User: A tyrosine flanked by small hydrophobic side chains marks this site on a predicted nucleic acid-binding PIN domain protein from Burkholderiales.

The target is: MKPIVIDASAAAPWFIPEERSAVSEQIYVDVVTSSGQFRAPSLWVWETSNILLTAFRRRRMSQDEFDAGLALLDACPIEFDPAPNLHYRSQTLRLAQAHGLSFYDASYLELALRLNGQLASLDRALVNAAKNCGIPCLDF

The starting minibinder is: SELREKLEQIRRALATYRKEDWDEVWDLVVGFYALLHQARRRGGAPAEEAERAVPESIEHLAEIKEKGRRQ

Predicted complex (target, then binder):
Amino acid sequence: MKPIVIDASAAAPWFIPEERSAVSEQIYVDVVTSSGQFRAPSLWVWETSNILLTAFRRRRMSQDEFDAGLALLDACPIEFDPAPNLHYRSQTLRLAQAHGLSFYDASYLELALRLNGQLASLDRALVNAAKNCGIPCLDF
Amino acid sequence: SELREKLEQIRRALATYRKEDWDEVWDLVVGFYALLHQARRRGGAPAEEAERAVPESIEHLAEIKEKGRRQ
Repeated sequence: MKPIVIDASAAAPWFIPEERSAVSEQIYVDVVTSSGQFRAPSLWVWETSNILLTAFRRRRMSQDEFDAGLALLDACPIEFDPAPNLHYRSQTLRLAQAHGLSFYDASYLELALRLNGQLASLDRALVNAAKNCGIPCLDF
Repeated sequence: SELREKLEQIRRALATYRKEDWDEVWDLVVGFYALLHQARRRGGAPAEEAERAVPESIEHLAEIKEKGRRQ
């Protein structure tokens, strides 16, 4: 089974009420029903946690919605890339420069290339970079 | 228990599921996760019940996936 690297943009609609999307919710179902197939840098935990916290602080969700969001994220059987990621820093920087990406976005691209995998992302710049590298992207 | 009642609500919604019901079904799934979180925090028998509910919830999610793709 070919691994799928998932970024934080793909996950945000799962728990932010204003961003609900049937397509993104179906990706969540794929994540939780396809154990071992979905991968991410450990950065994903930081990014999704910060998105959740920020949305709550800005009163975009209730306490109950925050608790549900945390439980949704905790249920994901994502296999995280080991930390620290210093081993791949040089390659990630080269990808960031070549594709006009942030280092954070390039980290997802680097992992997808290293795993010979696919990408799940709603970030157009990251998706375009992945396609230019021959990385298949899930259809949103 | 509240967890079992929520799973039963999901099961009943899936029995009559039509594609226009997606938002309602998703709300039930989110509600289940909220209850799961609360049960796990309490520990003991509630947490044990929560762990028994997880495999059934995965079966429901797989059914949602199949029915959600028939638009």

How do they meet?

Expert: The binder's second helix lies against that tyrosine, target Tyr28, and reaches the target's charged Arg20 and Glu25. Its third helix meets target Val29, Asp30 and Val32. All structures and effects here are computed predictions, untested by experiment. Each step is compared with the reference, the best design so far.

User: What does W22K do?

Expert: Binder Trp22 rests against target Ala22, Glu25 and Gln26 and hydrogen-bonds to Glu25. Lysine brings a large predicted loss. No reliable pose emerges, but a flexible charged chain probably cannot replace the broad ring.

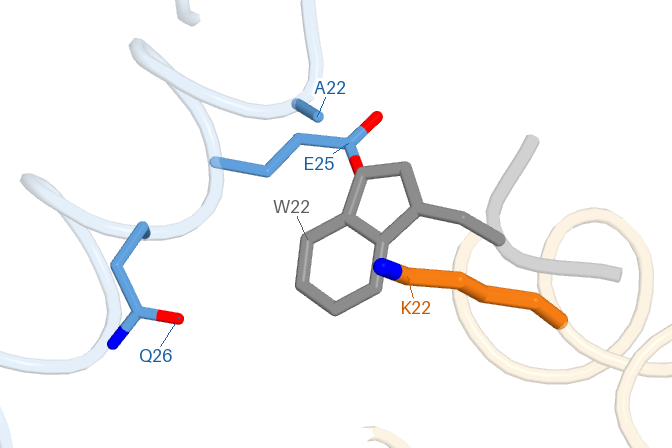
W22K, with the old side chain gray, the new one orange, and target Ala22, Glu25 and Gln26 blue. The close-ups each come from a single predicted structure, whose polar contacts are dashed; the discussion ignores those that don't recur across predictions.

User: And Y33V?

Expert: Binder Tyr33 hydrogen-bonds to target Tyr28 and sits among Tyr28, Ala71, Leu72 and Ala75. The variant is predicted to bind worse. Its placement is uncertain; valine may be too short to span this hydrophobic patch.

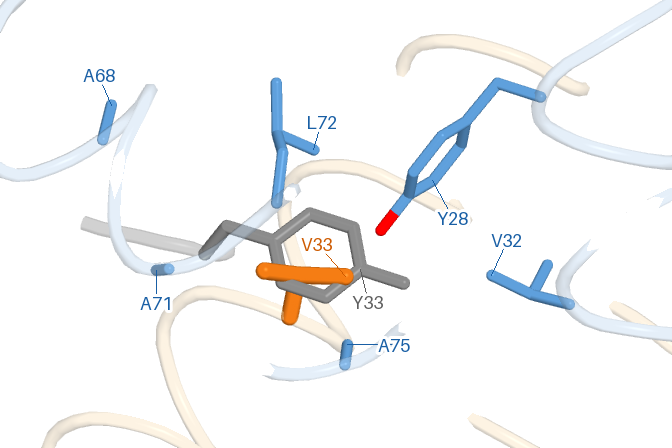
Y33V beside target Tyr28, Ala71, Leu72 and Ala75.

User: What about W22L?

Expert: Leucine replaces the ring lying on target Ala22, Glu25 and Gln26. Predicted binding is much weaker, with no dependable pose. Hydrophobic character alone seems insufficient here.

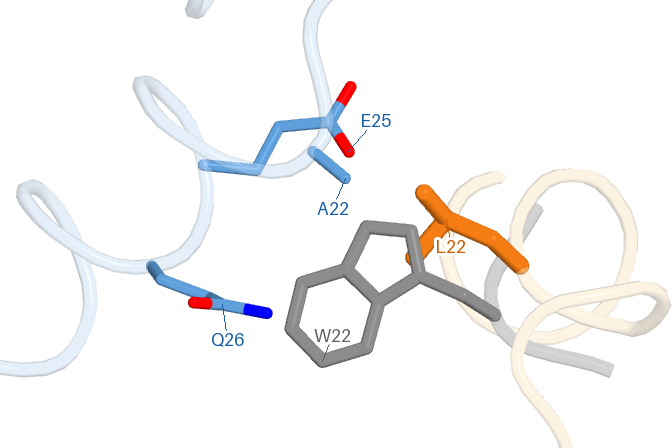
W22L overlaid on the reference pose, near target Ala22, Glu25 and Gln26.

User: What happens with R69D?

Expert: Arg69, on the binder's third helix, has no lasting contact with the target. Predicted affinity is essentially unchanged, and the starting design remains the reference. Aspartate finds no steady partner either, which probably explains why reversing the charge matters so little.

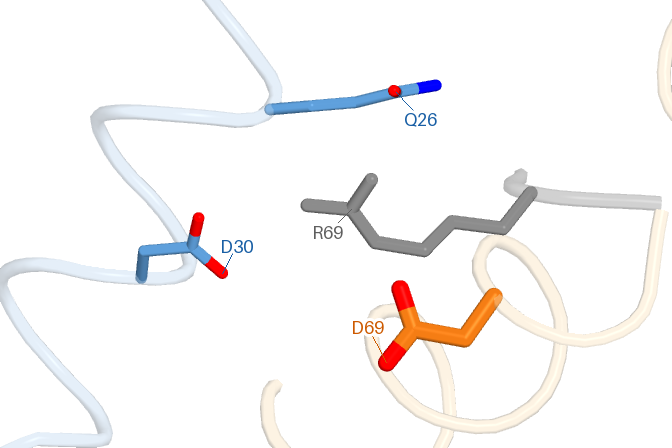
R69D with target Gln26 and Asp30.

User: How does D23Y fare?

Expert: Binder Asp23 forms a salt bridge and a backbone hydrogen bond with target Arg20, though it lies near the similarly charged Glu25. The change is expected to reduce affinity. The pose is unresolved, but losing the salt bridge may outweigh any relief from repulsion.

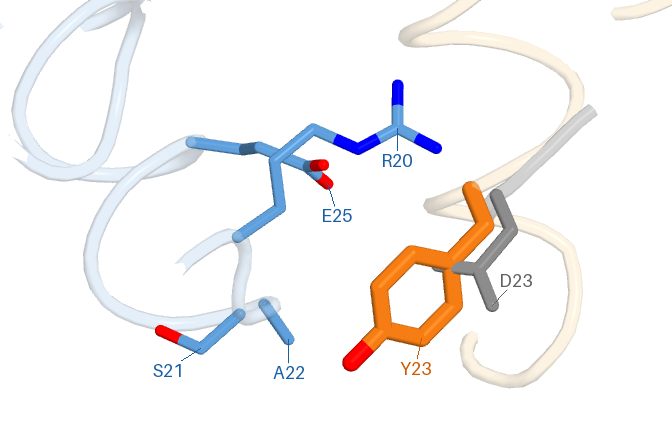
D23Y near target Arg20, Ser21, Ala22 and Glu25.

User: And W22N?

Expert: Asparagine replaces the tryptophan that covers target Ala22 and Gln26 and hydrogen-bonds to Glu25. This variant is predicted to bind far worse and cannot be placed reliably. Asparagine can donate a hydrogen bond, but like lysine and leucine it lacks the large flat surface this spot seems to need.

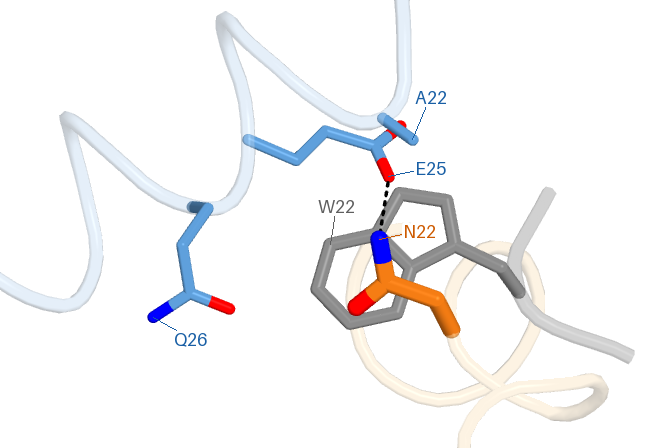
W22N beside target Ala22, Glu25 and Gln26.

User: What does W26E do?

Expert: Binder Trp26 touches target Arg20, Glu25, Tyr28 and Leu72, with a hydrogen bond to Glu25. The predicted loss is large, and no clear pose remains. Glutamate probably sacrifices the ring's packing while bringing negative charge close to target Glu25.

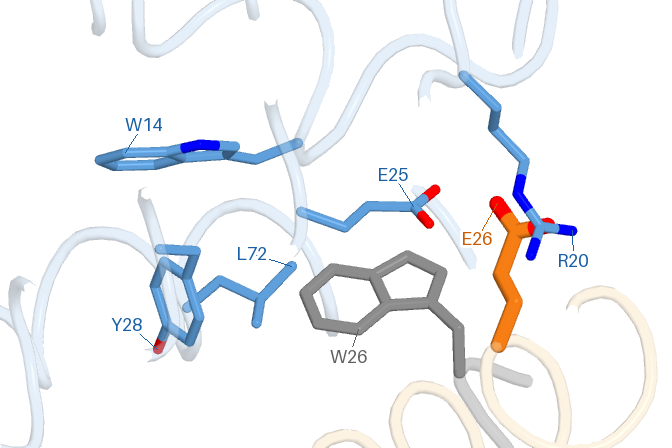
W26E overlaid on the reference pose, among target Trp14, Arg20, Glu25, Tyr28 and Leu72.

User: What about L61F and A62R together?

Expert: On the binder's third helix, Leu61 contacts target Val29 and Val32, while Ala62 just grazes Thr33. The pair is expected to enhance affinity greatly, and this variant becomes the reference.

Phe61 keeps both valines and reaches target Tyr28, Arg62 lies against target Thr33, and binder Ile64 meets target Val29. Binder Trp26 loses its hydrogen bond to Glu25, and binder Ala34 leaves target Ala68. The larger side chains plausibly cover the target helix better, but this step cannot separate their contributions.

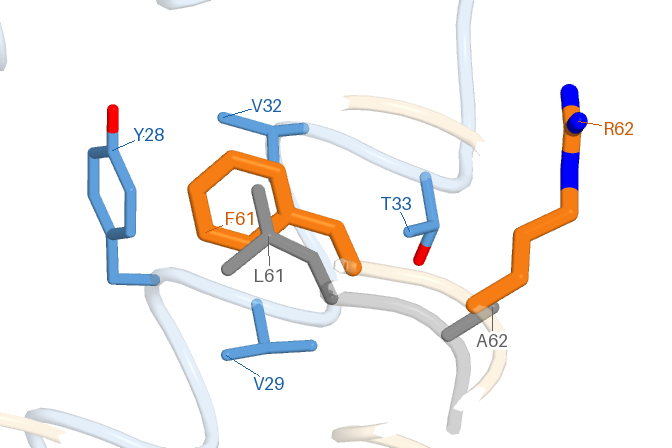
L61F and A62R with target Tyr28, Val29, Val32 and Thr33.

User: How about L36V?

Expert: Leu36, on the binder's second helix, makes no consistent target contact. Predicted binding is weaker with valine, so leucine stays. Val36 touches target Ala71, and binder Asp23 and Lys65 gain hydrogen bonds to target Arg20 and Thr33, while binder Ile64 loses target Val29. These contacts do not readily explain the result; valine's lower helix propensity may contribute.

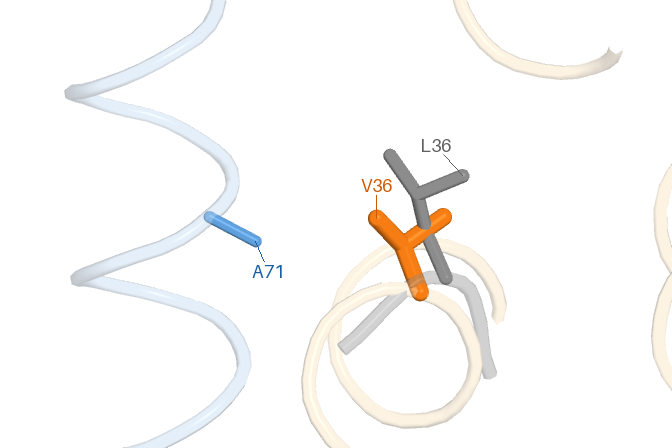
L36V beside target Ala71.

User: And L14A?

Expert: Leu14 sits on the binder's first helix, without a steady target partner. Alanine gives a predicted gain and is carried into the reference.

Ala14 makes no steady contact either, but the interface shifts. Binder Trp22 reaches target Val29, Ile58 meets target Val32, and Lys65 hydrogen-bonds to target Thr33. Meanwhile, binder Phe61 leaves target Tyr28, and Ile64 and Lys65 leave target Val29. The helices may settle differently around the smaller residue, though the cause is uncertain.

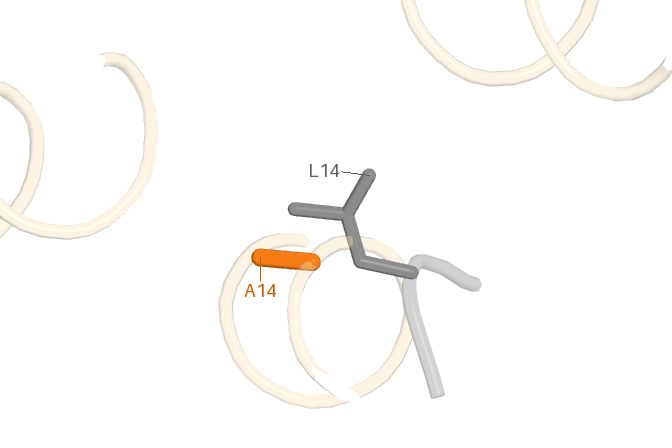
L14A, with no target residue near enough to be drawn.

User: What happens with F61L?

Expert: In this reference, binder Phe61 only brushes target Val29, Val32 and Thr33. Restoring leucine leaves predicted binding about level, so the reference keeps Phe61. Leu61 rests on target Val29, and binder Ile58 loses target Val32. Either hydrophobic side chain seems adequate in this background.

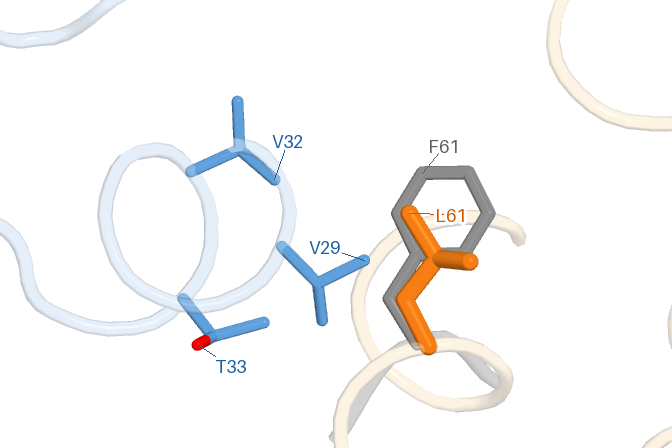
F61L near target Val29, Val32 and Thr33.

User: What does W26L do?

Expert: Binder Trp26 now nestles among target Trp14, Arg20, Glu25, Tyr28 and Leu72. Leucine is expected to reduce affinity sharply, and yields no trustworthy pose. Since an uncharged replacement also fares badly, the missing ring probably accounts for much of glutamate's effect too.

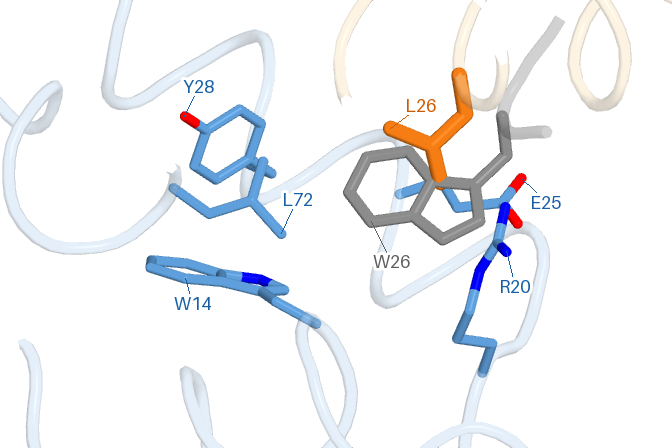
W26L among target Trp14, Arg20, Glu25, Tyr28 and Leu72.

User: And W22V?

Expert: Binder Trp22 now covers target Ala22, Glu25, Gln26 and Val29, still hydrogen-bonding to Glu25. The variant is predicted to bind much worse. Its arrangement is unclear, but valine offers neither the ring's area nor its hydrogen bond, consistent with the other changes here.

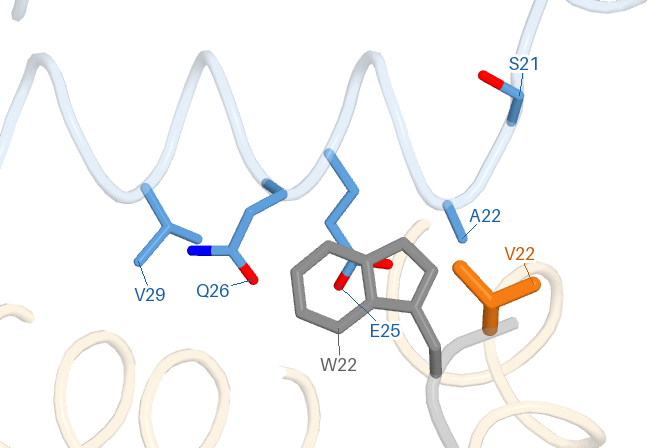
W22V beside target Ala22, Glu25, Gln26 and Val29.

User: How does Y33F fare?

Expert: Binder Tyr33 contacts target Tyr28, Ala71, Leu72 and Ala75 and hydrogen-bonds to Tyr28. Without its hydroxyl, predicted binding is stronger, and Phe33 joins the reference.

The ring now lies against target Tyr28, Val32, Leu72 and Ala75. The binder's own Val29 meets target Tyr28, and His37 moves from target Asp67 to Ala71 and Asp74. Binder Trp26 and Ile58 lose their packing against target Arg20 and Val32, respectively. Taken with Y33V, this suggests that the patch favors an aromatic ring, and that the hydrogen bond may not repay the cost of burying a polar group.

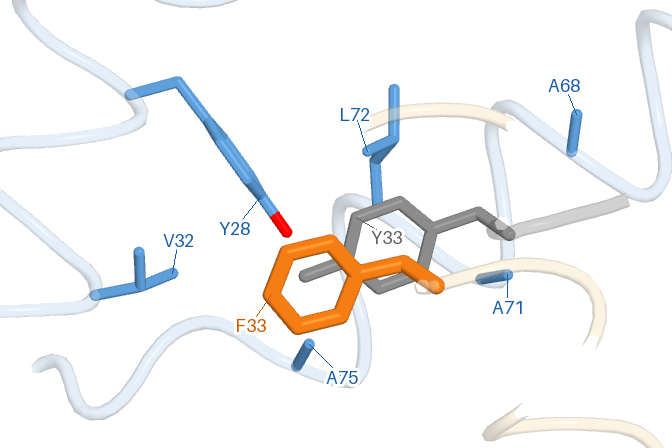
Y33F among target Tyr28, Val32, Leu72 and Ala75.

User: What about R62E?

Expert: Binder Arg62 leans on target Thr33 and hydrogen-bonds to its backbone. Predicted affinity hardly moves, and the reference retains arginine. Glu62 only skims Thr33, so arginine's particular contacts appear to add little.

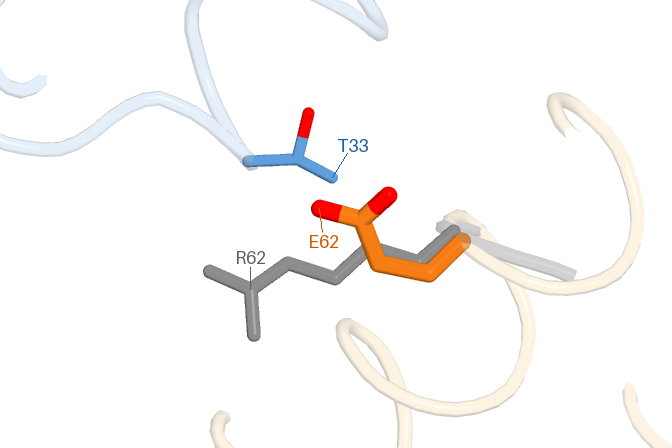
R62E beside target Thr33.

User: And W26Y with F33K?

Expert: Binder Trp26 touches target Trp14, Glu25, Tyr28 and Leu72, while Phe33 touches target Tyr28, Val32, Leu72 and Ala75. Together the changes bring a large predicted loss, with no credible pose, and neither is kept. Tyrosine may underfill the tryptophan's space, and lysine would put charge on a hydrophobic patch, but their shares cannot be separated.

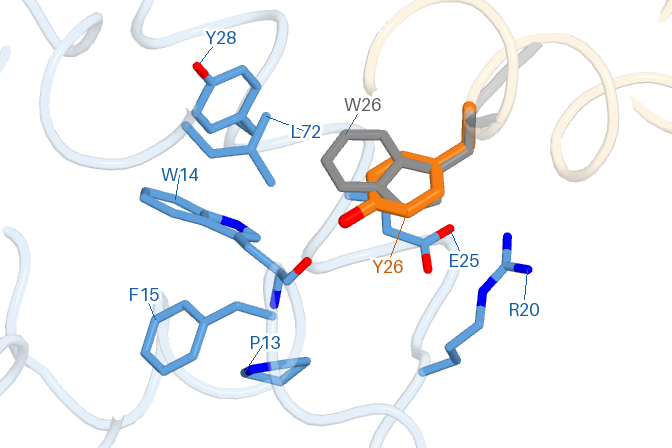
W26Y overlaid on the reference pose, near target Trp14, Arg20, Glu25, Tyr28 and Leu72.

User: Which design ranks highest overall?

Expert: The one carrying L14A, Y33F, L61F and A62R. It is predicted to bind far better than the start, with a confidently modelled interface.

Its sequence is: SELREKLEQIRRAAATYRKEDWDEVWDLVVGFFALLHQARRRGGAPAEEAERAVPESIEHFREIKEKGRRQ

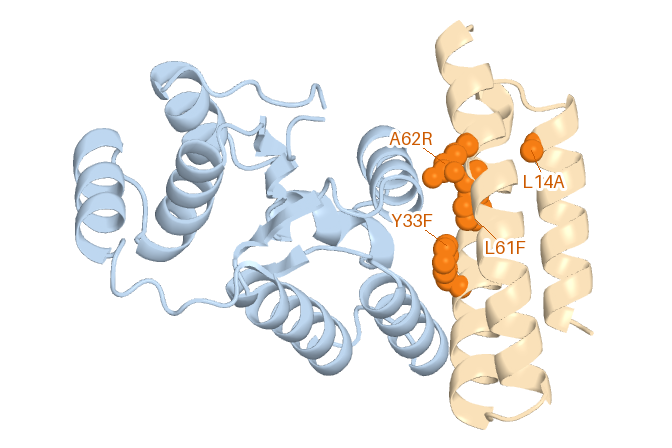
The final complex, with the target pale blue, the binder pale orange and side chains that differ from the start as orange spheres.

User: What does this target want from a binder?

Expert: The predictions favor three aromatic side chains along the binder's second helix. Trp22 covers the target helix from Ala22 to Val29 and hydrogen-bonds to Glu25. Trp26 fits among target Trp14, Glu25, Tyr28 and Leu72. At binder position 33, phenylalanine suits the hydrophobic patch beside target Tyr28 better than tyrosine does.

Acidic binder residues Asp23 and Asp27 pair with target Arg20, though only Asp23 is probed here. On the third helix, position 61 accepts phenylalanine or leucine against target Val29, and Lys65 forms a modelled salt bridge with target Asp30. Binder positions 62 and 69 tolerate charge reversal. Outside the steady contacts, the predictions prefer alanine to leucine at binder position 14, and leucine to valine at 36.

They disfavor replacing either tryptophan with a smaller side chain, trading the ring at 33 for valine, and swapping Asp23 for tyrosine. A charge on the hydrophobic patch is probably also best avoided.